The target was ribosomal protein S18 acetylase RimI from Paenibacillus.

Target sequence: MIRLRRPALDDEAIIQLVKRELLPHSHLTASHEQLLKEIPERLKVGPTYVAVDRHNRAIGFVHVYVREGTLIIDMLAVAQDSQHRGIGRQLMRKAEQYGKYKRCAQARMMVDYGNVQAERFYERRGYRFIRFVPAVVCHEMGKKL

Starting minibinder: MEELYALLYKPKGGKRWRLVSTSEDPYTKKGVDKDVKKWNKKHPDKFDFKKAKTKEVDYEKAR

Modelled complex:
């Protein structure tokens, strides 16, 4: 089931998903501890959808916001033991529905350089490489909505 | 009149140069020289950066 984030219920699980699934791919020089402390504030800029298990625990999430007619898919993570169950696809569908509701012309995200699994996941959903971004060591990918 | 440039990157130990810039966002000579110096300084152990004239870049191959 996918629902909107409830901060008091979900934020610790979201922080653990970032820690386990996203930070290992990161090339950023800032400490991981500092990056994790900033997650709750970062989540305030737009909606976050969570995928939950039978115990209402978040096993995946997507956080998005809109900037100048573009949907920014800021973070997407699914717990490793819950991958290959279509959860990432369902979260992306929710994100893209939000972008269409907000009348966005396109969606964009950053994928950490070397994260081939994420690149292929987004490619299967019609996202294409736009540029390498040396400041953060990421590939920018995008799709028209 | 002014020649335009692309910025390319390559991981250390690799042989394939790939795009940083796109064909729709070319550089002036001054701009690309500045960024080549900047990014080679920031990532000295991870990447090499170089310029190429846009007319000499195969954008399909360098993706």
């Amino acid at each position: 089931m996918i629902r909107l984030r409830r901060p008091a219920l979900d934020d610790e699980a979201i922080i653990q998903l970032v820690k386990r699934e996203l930070l290992p791919h990161s090339h950023l020089t800032a400490s991981h501890e500092q990056l994790l402390k900033e997650i709750p504030e970062r989540l305030k800029v737009g909606p976050t959808y969570v995928a939950v298990d039978r115990h209402n625990r978040a096993i995946g999430f997507v956080h998005v916001y809109v900037r100048e007619g573009t949907l920014i898919i800021d973070m997407l993570a699914v717990a490793q033991d819950s991958q290959h169950r279509g959860i990432g696809r369902q979260l992306m569908r929710k994100a893209e529905q939000y972008g269409k509701y907000k009348r966005c012309a396109q969606a964009r995200m950053m994928v950490d350089y070397g994260n081939v699994q994420a690149e292929r996941f987004y490619e299967r959903r019609g996202y294409r490489f736009i540029r390498f971004v040396p400041a953060v060591v990421c590939h920018e990918m995008g799709k028209k909505l | 009149m002014e020649e335009l440039y692309a910025l390319l990157y390559k991981p250390k130990g690799g042989k394939r140069w790939r795009l940083v810039s796109t064909s729709e966002d070319p550089y002036t000579k001054k701009g690309v020289d500045k960024d080549v110096k900047k990014w080679n300084k920031k990532h000295p152990d991870k990447f090499d950066f170089k310029k190429a004239k846009t007319k000499e870049v195969d954008y399909e191959k360098a993706r």

Every structure and every change in binding described here was predicted by computer, and none was measured in a laboratory.

## Round 1: position 39

We began in the binder's helix, with W to I at position 39. The tryptophan lay against the target's P134 and A135. This mutation was predicted to be harmless, with no real gain, so the starting design remained the reference. Isoleucine reached only P134, apparently enough for this nonpolar contact.

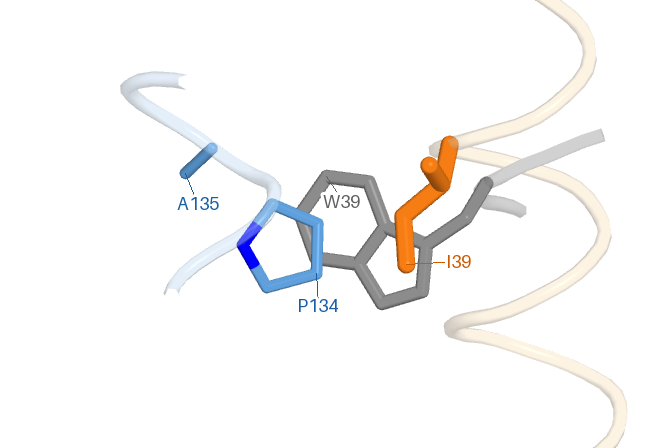
W to I at position 39, with the old side chain in gray, the new in orange and the target's P134 and A135 in blue. These views use one predicted model apiece and draw its polar contacts as dashes; the text goes by what most predictions agree on, which may be fewer bonds.

## Round 2: positions 20, 25 and 47

Next came V to L at position 20, D to E at 25 and F to I at 47. V20 had touched the target's F132 and P134, D25 nothing consistently, and F47 the target's Y113, F132 and V137. The variant was predicted to bind far more weakly and could not be placed reliably. Losing the ring at 47 may have mattered, though no mutation was isolated.

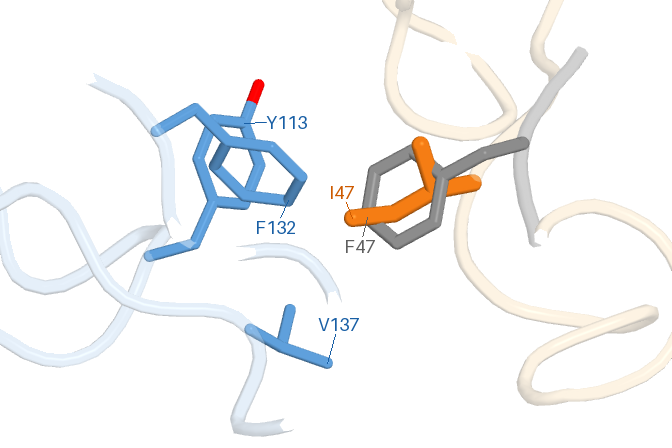
F to I at position 47, beside the target's Y113, F132 and V137.

## Round 3: position 39

Back at the tryptophan covering the target's P134 and A135, we had W to F at position 39. The mutation was predicted to be very harmful, leaving no trustworthy binding arrangement. Since isoleucine had been tolerated, a simple loss of size could not explain it.

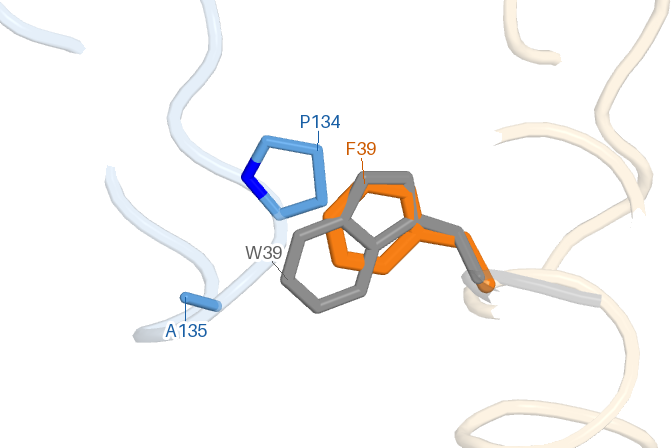
W to F at position 39, near the target's P134 and A135.

## Round 4: positions 9, 19 and 22

This round combined Y to W at position 9, L to P at 19 and T to V at 22. Y9, on the binder's first strand, touched the target's Y113 and F132 and hydrogen-bonded to its H139. The other two, both loop residues, only grazed the target's strand from F129 to F132.

The design was predicted to bind more tightly and became the reference. W9 kept both aromatic neighbours without the hydrogen bond, and P19 made no lasting contact. V22 settled against the target's F129 and I130, pairing backbones with I130. Either the larger ring or this pairing could have helped.

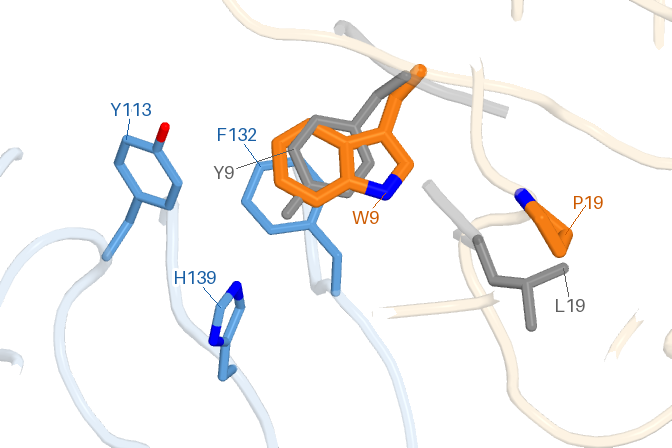
Y to W at position 9 and L to P at 19, with the target's Y113, F132 and H139.

## Round 5: position 22

That valine against the target's F129 and I130 changed next, with V to A at position 22. Tighter binding was predicted, and this became the reference. Alanine preserved the packing and backbone bond, while the binder's A62 now reached the target's F129. A small side chain probably let the chains fit more closely.

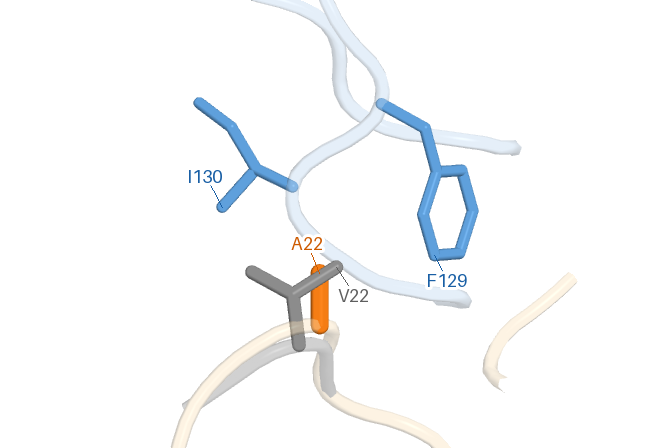
V to A at position 22, beside the target's F129 and I130.

## Round 6: position 43

Then came H to Y at position 43, a loop residue that hydrogen-bonded to the backbone of the target's P134. Predicted binding was essentially unchanged, and the reference stood. Tyrosine kept that bond and added contact with the target's V137, but the binder's K42 lost its bond to the target's A135, perhaps cancelling the gain.

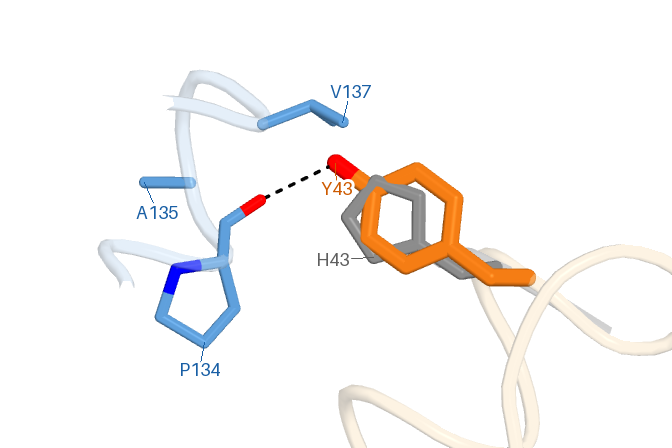
H to Y at position 43, with the target's P134, A135 and V137.

## Round 7: positions 11, 46, 49 and 63

Here we had P to M at position 11, K to R at 46, F to Y at 49 and R to H at 63. P11 and K46 brushed the target's Y113 and H27, respectively, and F49 rested on its F132 and P134. R63 touched the target's F129 and formed salt bridges with its E119 and E123.

The combination was predicted to be very harmful. M11 packed against the target's Y113, R46 hydrogen-bonded to its H27, and Y49 kept the old contacts. H63, shorter and mostly uncharged, lost both salt bridges, one plausible cause among the changes.

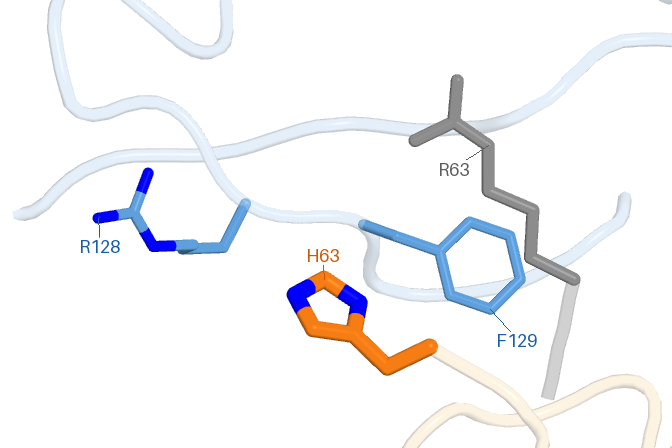
R to H at position 63, with the old binder overlaid on the new pose, near the target's R128 and F129.

## Round 8: position 19

P to L at position 19 replaced a proline with no stable target contact. The result was predicted to bind much more weakly. Leucine merely skimmed the target's F129, while the binder's V20, A62 and R63 all lost interactions. Proline may have been holding the loop in a shape that suited this arrangement.

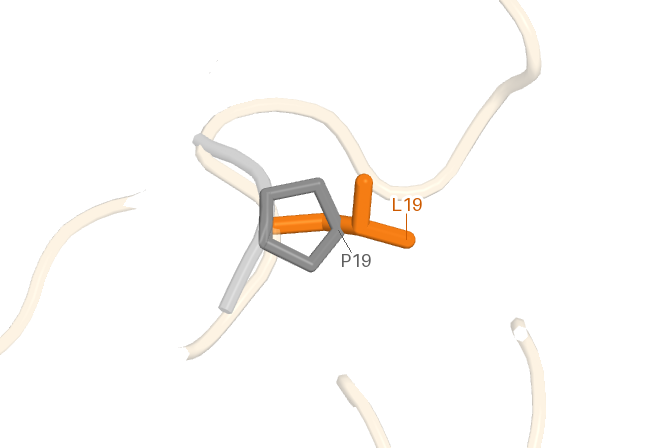
P to L at position 19, with no target residue near enough to show.

## Round 9: positions 21, 47, 62 and 63

This set was S to R at position 21, F to A at 47, A to I at 62 and R to T at 63. S21 grazed the target's I130 and R131, and F47 sat against its Y113, F132 and V137. A62 and R63 touched the target's F129, with R63 also supplying salt bridges. Far weaker binding was predicted, with no dependable placement. Removing both an aromatic anchor and a paired charge was a likely cause.

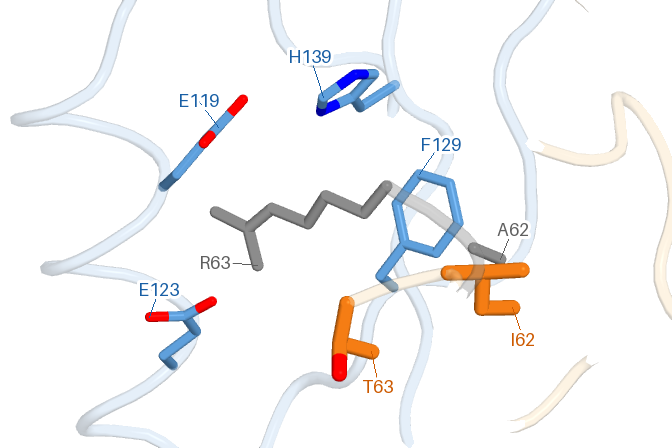
R to T at position 63 and A to I at 62, overlaid on the earlier pose, with the target's E119, E123, F129 and H139.

## Round 10: position 9

W to Y at position 9 changed the ring spanning the target's Y113 and F132. It was predicted to be harmful. Tyrosine regained the hydrogen bond to the target's H139 but lost Y113, and the binder's R63 lost its salt bridges. Broad aromatic coverage seemed to be worth more here than that hydrogen bond.

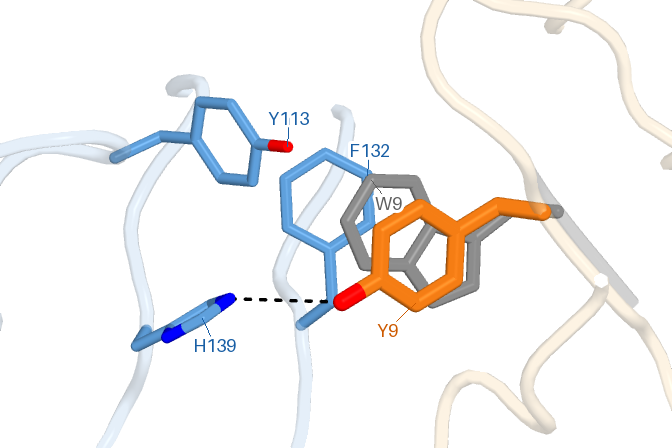
W to Y at position 9, with the target's Y113, F132 and H139.

## Round 11: positions 9, 11 and 42

W to F at position 9 came with P to S at 11 and K to M at 42. W9 covered the target's Y113 and F132, P11 brushed its Y113, and K42 bonded to its A135 backbone. This variant was predicted to bind more weakly. F9 touched only the target's F132, S11 stayed marginal, and methionine could not donate lysine's hydrogen bond. Either lost interaction might have contributed.

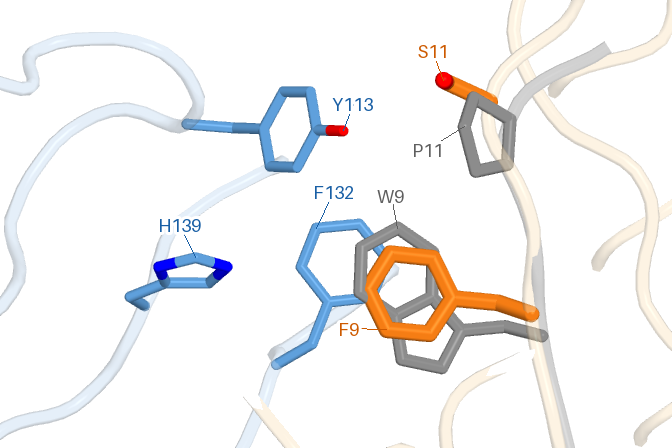
W to F at position 9 and P to S at 11, near the target's Y113, F132 and H139.

## Round 12: position 22

A to T at position 22 enlarged the residue paired with the target's I130 and touching its F129. The prediction was for much weaker binding. Threonine kept those contacts and even added a hydrogen bond to I130's backbone, but the binder's V20 came off the target's F132. The branched side chain may have disturbed the neighbouring fit.

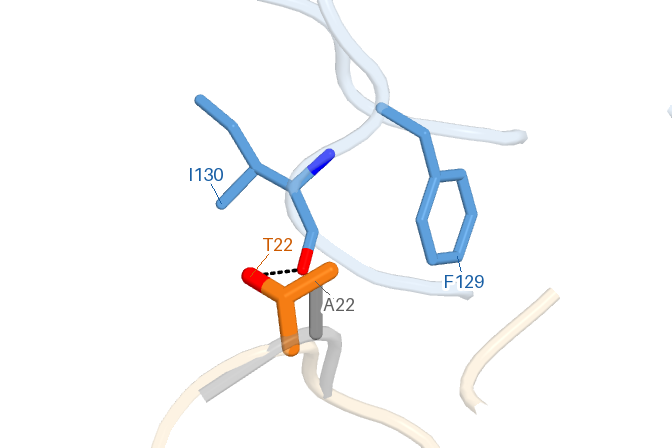
A to T at position 22, beside the target's F129 and I130.

## Round 13: positions 9, 15 and 22

Now W to Y at position 9 and A to T at 22 came together, with K to D at 15. W9 had touched the target's Y113 and F132, A22 its F129 and I130, and K15 nothing steadily. The trio was predicted to be harmless, leaving the reference in place.

The binder shifted: T22 moved to the target's R131, P19 replaced V20 as backbone partner of the target's F132, and the binder's R18 reached the target's F129. This new alignment may explain why two separately harmful mutations were tolerated.

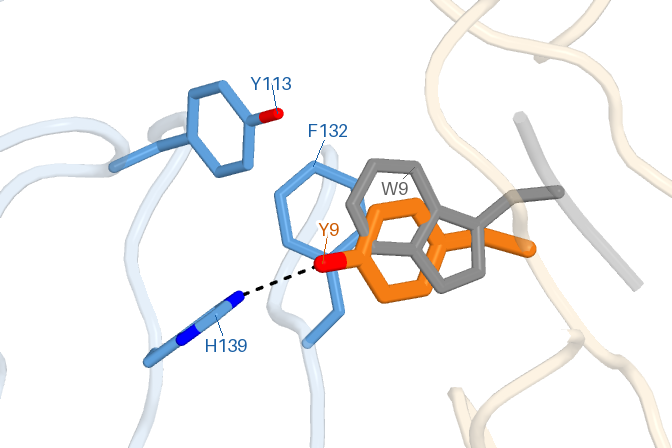
W to Y at position 9, near the target's Y113, F132 and H139.

## Round 14: positions 4, 9, 39 and 43

These mutations were L to K at position 4, W to F at both 9 and 39, and H to Y at 43. L4 had no regular partner, W9 covered the target's Y113 and F132, W39 its P134 and A135, and H43 bonded to its P134. Together they were predicted to be very harmful. Y43 gained contacts and F39 kept tryptophan's, but F9 lost the target's Y113. Earlier rounds made both phenylalanines suspects.

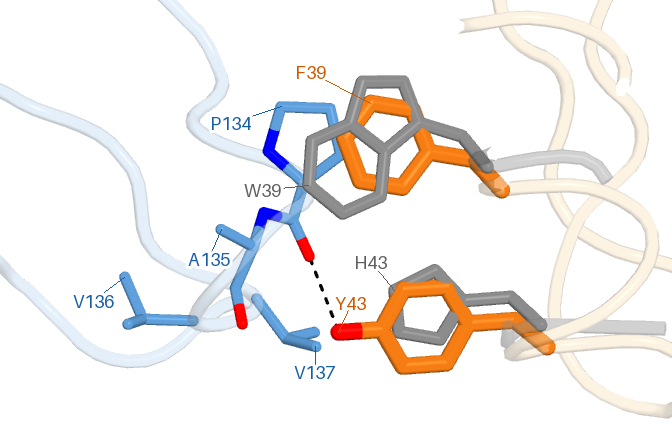
H to Y at position 43 and W to F at 39, with the target's P134, A135, V136 and V137.

## Round 15: position 22

A to I at position 22 put more bulk where alanine met the target's F129 and I130. The design was predicted to bind far more weakly. Local contacts survived, but the binder's A62 left the target's F129, and R63 lost its bridge to the target's E123. As with valine and threonine, this alignment seemed to have little room for branching.

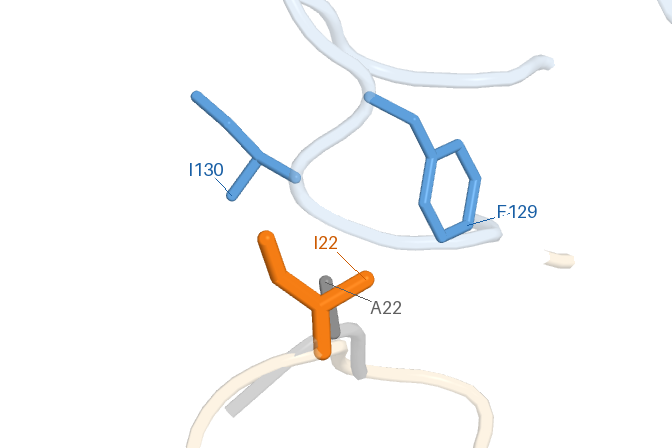
A to I at position 22, beside the target's F129 and I130.

## Round 16: positions 19, 22, 43 and 46

This round joined P to L at position 19, A to T at 22, H to Y at 43 and K to M at 46. P19 had no steady partner, A22 paired with the target's I130, H43 bonded to its P134, and K46 grazed its H27. The combination was predicted to be helpful and became the reference.

L19 packed against the target's R131 and paired backbones with its F132, while T22 drew back and R18 reached the target's F129, recalling round 13. Y43 added packing on the target's P134 and V137, and M46 on its Y113. The changed pairing probably accommodated L19 and T22, each harmful alone, though no single mutation could be credited.

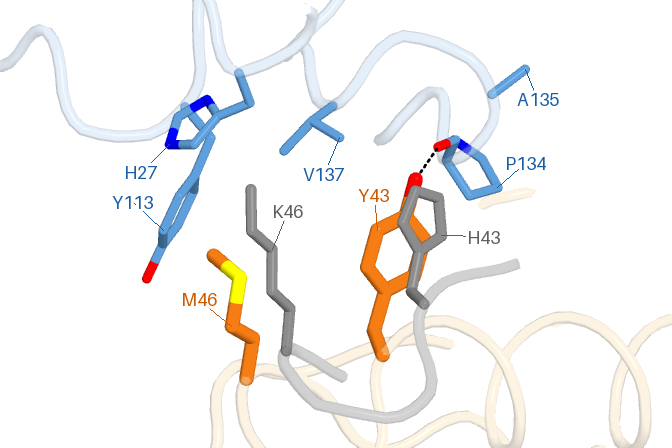
H to Y at position 43 and K to M at 46, with the target's H27, Y113, P134, A135 and V137.

## Round 17: position 18

R to D at position 18 replaced the loop arginine lying against the target's F129. Weaker binding was predicted. Aspartate made no lasting contact, the binder's W9 and M46 lost packing, and its E60 lost a salt bridge to the target's R128. A long, positive side chain likely suited that aromatic ring better than a short acid.

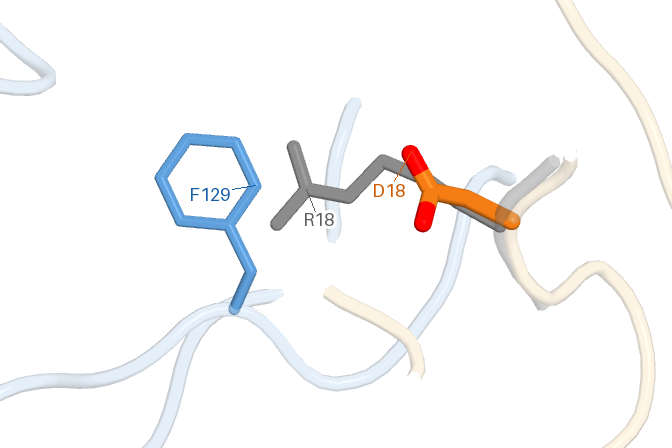
R to D at position 18, near the target's F129.

## What this target wants

The best design came from round 16 and was predicted to bind far more tightly than the start. With positions 19 and 22 restored, it differed only by W9, Y43 and M46.

Final sequence: MEELYALLWKPKGGKRWRLVSTSEDPYTKKGVDKDVKKWNKKYPDMFDFKKAKTKEVDYEKAR

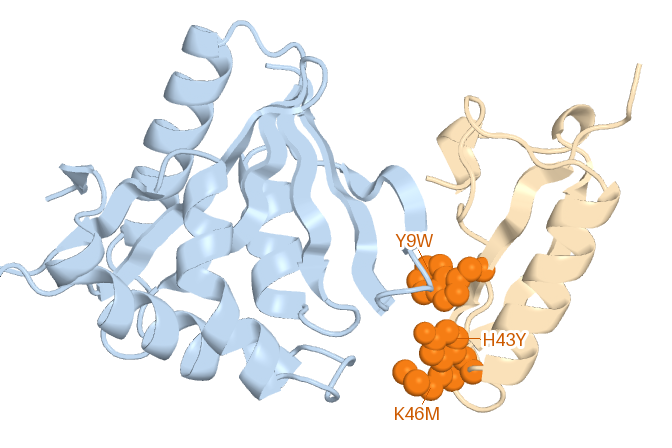
The whole final complex, with the target in pale blue, the binder in pale orange and side chains differing from the start as orange spheres.

The predictions favored aromatic and nonpolar coverage of the target's Y113, F129, F132 and P134, with tryptophan at binder position 9, phenylalanines at 47 and 49, and valine at 20. Tryptophan at 39, tyrosine at 43 and methionine at 46 completed that surface. They also favored backbone pairing with the target's F132, arginines at 18 and 63 against its F129, and an acid at 60 facing its R128.

They generally disfavored smaller rings at 9, phenylalanine at 39 and aspartate at 18, along with combinations that removed F47 or R63. Positions 19 and 22 had to be chosen with the alignment in mind: proline and alanine suited pairing with the target's I130, while leucine and threonine fitted once position 19 paired with its F132.